Researcher: This site on a Flavobacteriaceae T9SS type A sorting domain-containing protein mixes greasy side chains with lysines and exposed backbone. A binder has to cover the former without stranding the polar groups.

The target sequence is: MMKKLLKNSIVALTFLAAFSGFSQTVSDITVTATGTMGTVVTPNVTAGQVIQIESGSSFDVEFTVSVSAFFIERSFSVVKVGDPKSGDNFFNAQNLREDNGTTTTKTTTRTINVPANGMNTATGETVNIGNKHTVVLNGKAYSAAPPSTDNDWGTSTDFVIEIVAPGTLSTNSVSKEKISLSVSNGSLNVSKPADYTIYSITGVQVLRGEAIKTIDISKLSNGIYIYKTQEGTAKFVK

The starting 71-residue minibinder is: DDDDEGFDEKIEGFLDDLFDNPRLNPYADLYFDQFLQWLKDNGVDNGSSEAERKRQLRKFLKKFKRRYLGQ

Modeller: All structures and binding effects here are computed predictions, not measurements. Each candidate is compared with the parent sequence, the best design so far.

Researcher: What does changing the binder's Ile11 to Leu, Phe35 to Tyr and Leu57 to Ala do to affinity?

Modeller: Predicted affinity stays about the same, so the parent stands. In a shifted pose, Leu11 settles against target Ile201, and Tyr35 adds a hydrogen bond to target Thr202's backbone, while Ala57 loses a marginal contact. Gains and losses may cancel.

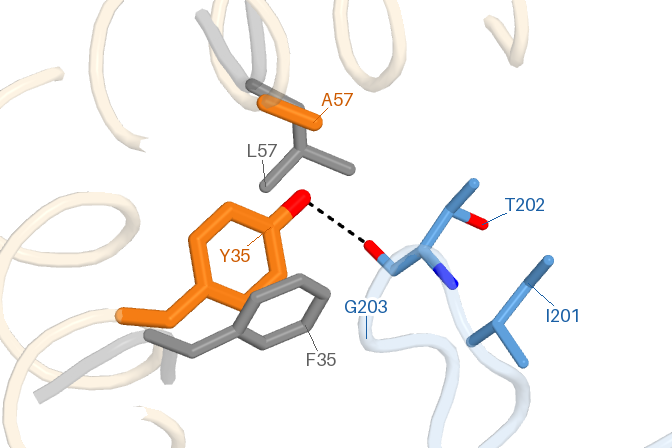
Phe35 to Tyr and Leu57 to Ala near target Ile201, Thr202 and Gly203, with old side chains gray, new ones orange and target residues blue. These views use one predicted model apiece and draw its polar contacts as dashes; the text counts only contacts that most of the models share.

Researcher: Does the candidate with Glu12 to Asp and Leu39 to Val bind more tightly?

Modeller: No, predicted binding is far weaker. Asp12, in helix 1, still touches target Ile224 and gains a salt bridge to target Lys235. But the pose moves, Asp20 loses its own bridge to that lysine, and Leu15 leaves target Ile201. Val39 makes no steady contact. The new charge pair seems to cost established interactions.

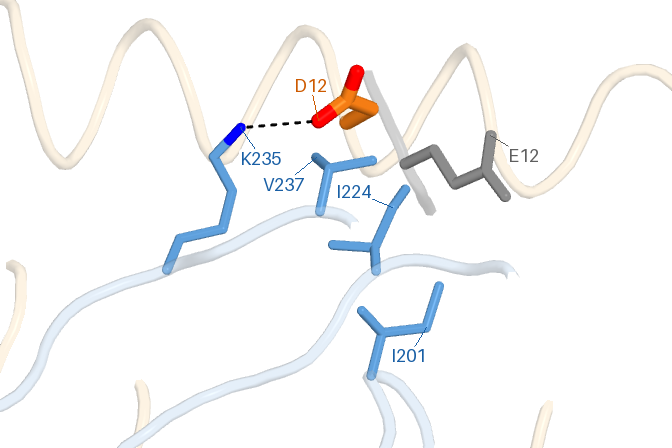
Glu12 to Asp near target Ile201, Ile224 and Lys235.

Researcher: With Leu15 to Asp and Ala28 to Gly, does the binder retain less affinity?

Modeller: Yes, far less is predicted, and no reliable pose emerges. Leu15 lay against target Ile201, where a carboxylate would probably be costly to bury. Ala28 had no steady contact, but glycine could loosen helix 2.

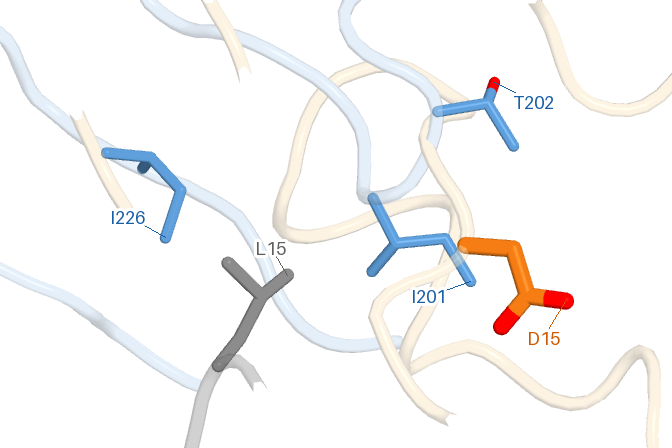
Leu15 to Asp, laid onto the parent's pose, near target Ile201, Thr202 and Ile226.

Researcher: What consequence do Gln34 to Glu, Lys40 to Asp and Gln56 to Val have?

Modeller: Essentially none for predicted binding, and the parent stays. Gln34 only grazed target Thr36, and none of the replacements holds a contact, which probably explains the tolerance.

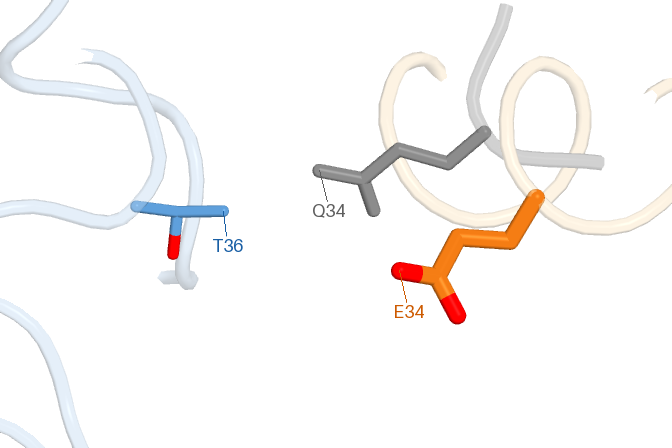
Gln34 to Glu near target Thr36.

Researcher: What do Arg23 to Gln, Leu30 to Tyr and Leu57 to Ile do to affinity?

Modeller: They reduce it in the prediction. Position 30, in helix 2, trades target Met37 for the more polar Thr171 and Ser173. Ile57 rests on target Thr202, but the binder's Glu50 loses its hydrogen bond and packing there, which may matter more. Position 23 stays off the interface.

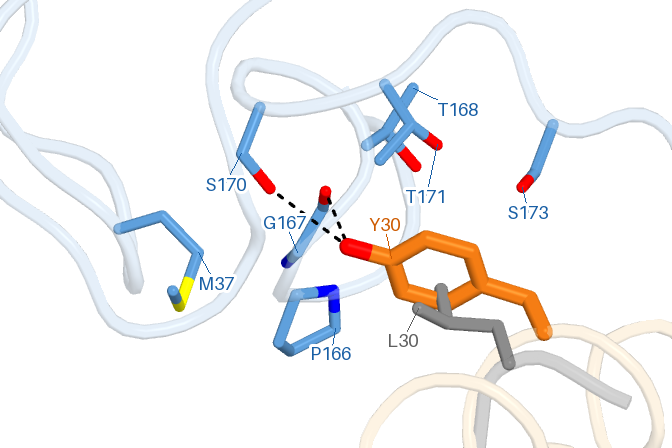
Leu30 to Tyr near target Met37, Thr171 and Ser173.

Researcher: Is binding tighter with Glu50 to Arg and Leu69 to His?

Modeller: No, it is predicted to be much weaker. Glu50, in helix 3, hydrogen-bonded to target Thr202; arginine hardly reaches that residue, and the pose shifts. Position 69 makes no steady contact either way, so losing the hydrogen-bond acceptor is the likelier cause.

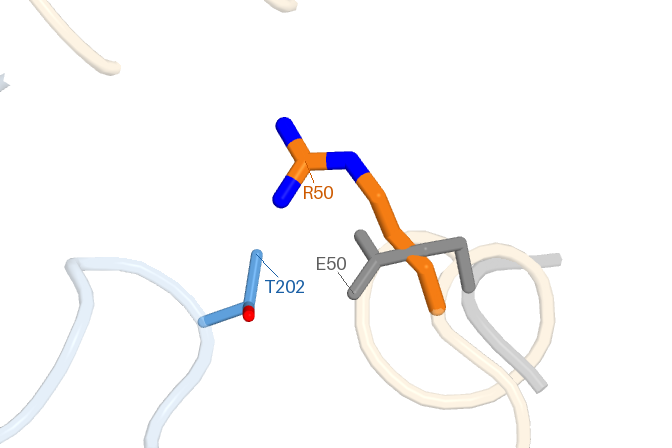
Glu50 to Arg near target Thr202.

Researcher: Does the candidate with Asp8 to Met and Gly47 to Asp retain less affinity?

Modeller: No, it is predicted to hold more, and becomes the parent sequence. Asp8 had no steady contact, whereas Met8 lies against target Ile201 and Thr202, plausibly extending helix 1's nonpolar face. The pose shifts, and Glu50 gives up its packing on that threonine. Asp47 sits in a loop without steady target contact, though it could affect the fold.

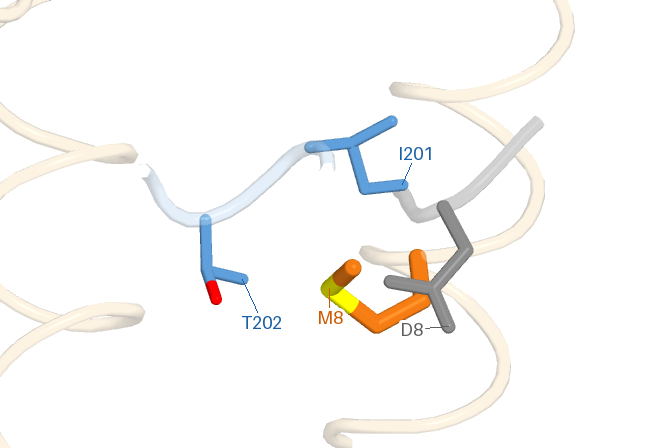
Asp8 to Met near target Ile201 and Thr202.

Researcher: How do Leu15 to Ile and Asp16 to Asn affect binding?

Modeller: Predicted binding becomes stronger, and both changes carry forward. Ile15 keeps the greasy contact with target Ile201, and the binder's Ile11 now joins it. Asn16 replaces a salt bridge to target Lys235 with a hydrogen bond. Closer nonpolar packing may explain the gain, and a charge at 16 appears dispensable.

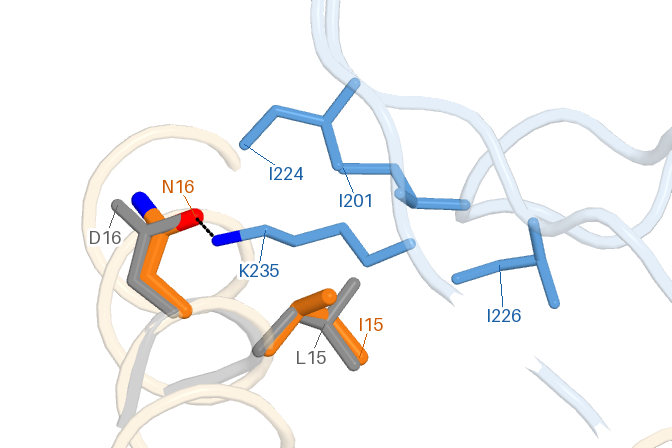
Leu15 to Ile and Asp16 to Asn near target Ile201 and Lys235.

Researcher: What happens to affinity with Glu12 to Leu and Arg53 to Tyr?

Modeller: Predicted affinity falls sharply. Leu12 adds packing on target Ile201, but Tyr53 keeps only the Thr202 part of arginine's hydrogen bonding to the backbone of target Thr202 and Gly203. As the pose moves, the binder's Asp29 and Asn46 lose backbone bonds to target Thr233 and Gln205, respectively. Extra greasy contact apparently cannot compensate.

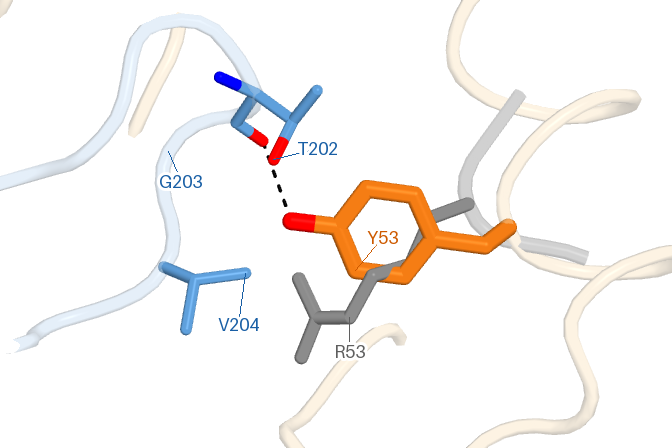
Arg53 to Tyr near target Thr202, Gly203 and Val204.

Researcher: Do Tyr27 to His, Leu57 to Tyr and Tyr68 to Gly tighten binding?

Modeller: No, modelled binding is far weaker. His27 and Gly68 merely brush the target, where neither tyrosine had a steady contact. Tyr57 leans on target Thr202, the pose shifts, and Asp29 exchanges its backbone bond to target Thr233 for a salt bridge to Lys228. These contacts don't clearly explain so large a drop.

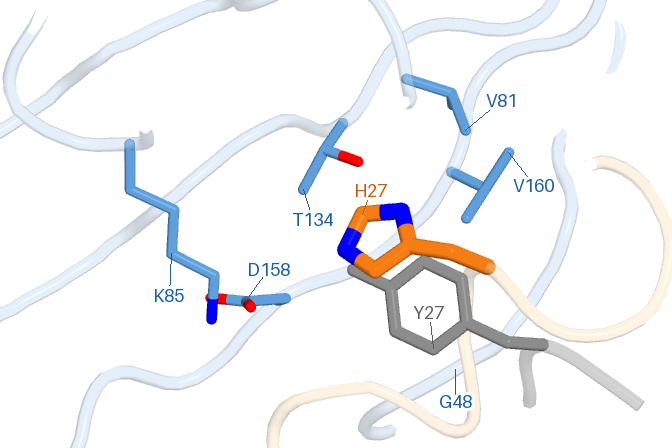
Tyr27 to His near target Lys85, Thr134 and Asp158.

Researcher: Is less affinity retained with Asp20 to Ala, Pro26 to Gln and Asn46 to Thr?

Modeller: Yes, less is predicted. Ala20 cannot form the salt bridge to target Lys235, and Thr46 gives up the loop's packing and backbone hydrogen bond at target Gln205. Either loss could be responsible. Position 26 has no steady contact before or after.

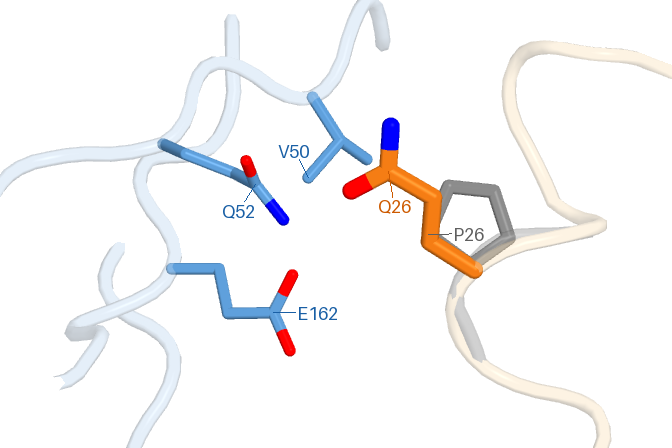
Pro26 to Gln near target Val50, Gln52 and Glu162.

Researcher: What follows from Asn25 to Thr and Phe35 to Gln?

Modeller: Binding is predicted to weaken. Thr25 loses only a faint contact with target Lys178. Gln35 hydrogen-bonds to target Ile201's backbone but abandons the ring's packing on Thr202, while the binder's Ile11 packing and Glu50 hydrogen bond disappear. Since tyrosine was tolerated earlier, position 35 probably suits an aromatic ring.

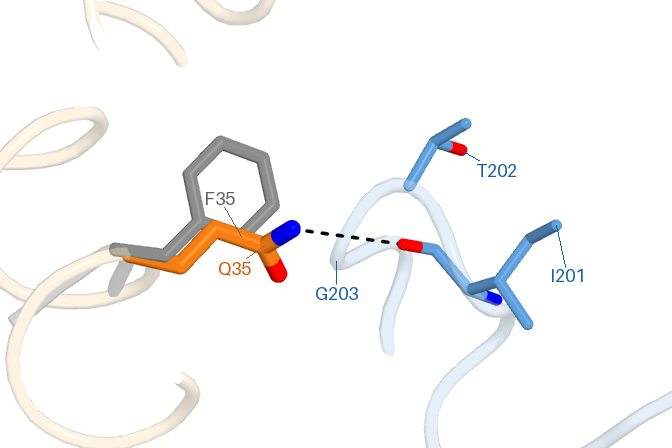
Phe35 to Gln near target Ile201, Thr202 and Gly203.

Researcher: What do Met8 to Tyr, Phe19 to Tyr and Asp33 to Glu do to affinity?

Modeller: They raise predicted affinity, giving a new parent sequence. Tyr19 keeps the ring's contacts with target Ile226, Thr233, Ala234 and Lys235, and adds a hydrogen bond to Thr233. Tyr8 covers target Ile201 but leaves Thr202, and Glu33 loses the salt bridge to target Lys228. In the shifted pose, the binder's Phe32 also reaches Thr233. A better fit around that threonine is plausible, though no change is tested alone.

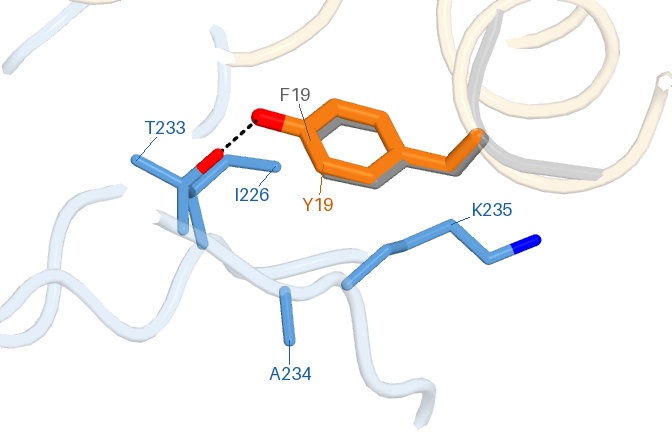
Phe19 to Tyr near target Ile226, Thr233, Ala234 and Lys235.

Researcher: Does the candidate with Asp29 to Glu and Arg53 to Glu bind more tightly?

Modeller: No, predicted binding is much weaker. Glu29 keeps its hydrogen bonds to target Thr233 but loses the salt bridge to Lys176. Glu53 cannot donate hydrogen bonds to the backbone carbonyls of target Thr202 and Gly203 as arginine can, and scarcely touches that loop. Both losses could contribute.

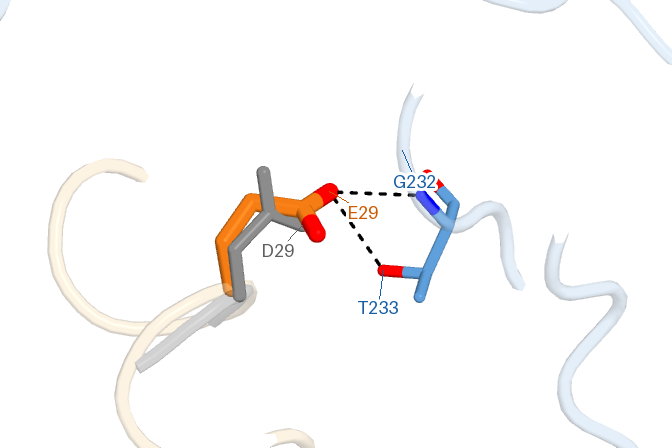
Asp29 to Glu near target Gly232 and Thr233.

Researcher: Do Glu12 to Leu, Asp20 to Gln and Asn25 to Tyr leave less affinity?

Modeller: Yes, far less in the prediction. Leu12 still meets target Ile224 and Tyr25 rests on target Lys178, but neutral Gln20 loses the salt bridge to target Lys235. The pose shifts, and the binder's Phe32, Asn46 and Leu57 shed packing contacts. Removing helix 1's acidic groups may be the cost.

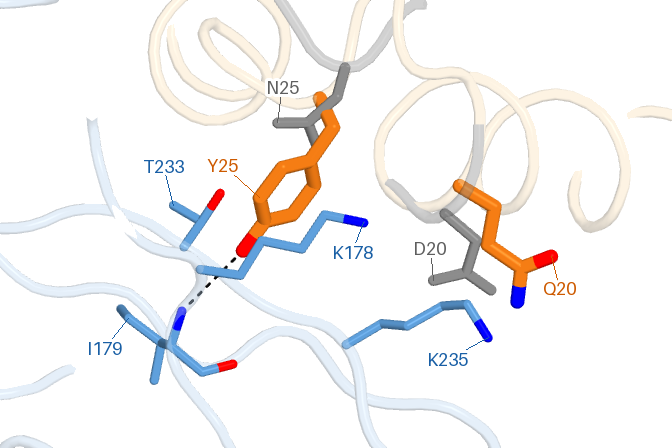
Asn25 to Tyr and Asp20 to Gln near target Lys178, Thr233 and Lys235.

Researcher: Which design comes out best, and what does this target want?

Modeller: The parent sequence carrying Tyr8, Ile15, Asn16, Tyr19, Glu33 and Asp47 is predicted to bind far better than the start, with a confidently modelled interface.

Its sequence is: DDDDEGFYEKIEGFINDLYDNPRLNPYADLYFEQFLQWLKDNGVDNDSSEAERKRQLRKFLKKFKRRYLGQ

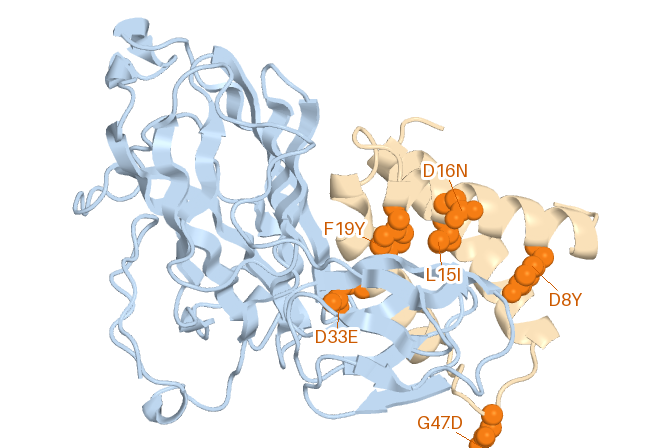
The final complex, with the target pale blue, the binder pale orange and side chains that differ from the start as orange spheres.

Modeller: The predictions favor nonpolar or aromatic side chains at binder positions 8, 11 and 15, covering target Ile201. Tyr19, Phe32 and Leu36 cover the strand surface around target Tyr199, Ile226 and Thr233, and a ring at 35 suits target Thr202.

Around that packing, they favor specific polar partners: Asn16 and Asp20 for target Lys235, Asp29 for target Lys176 and Thr233, Asn46 for target Gln205, and Glu50 and Arg53 for the target's Thr202 loop.

They argue against a charge at 15, neutralizing Asp20, reversing the charges at 50 or 53, and replacing Glu12, although these changes always came with others. Salt bridges at 16 and 33 appear expendable, and new contacts seem a poor trade when they displace the existing hydrogen bonds.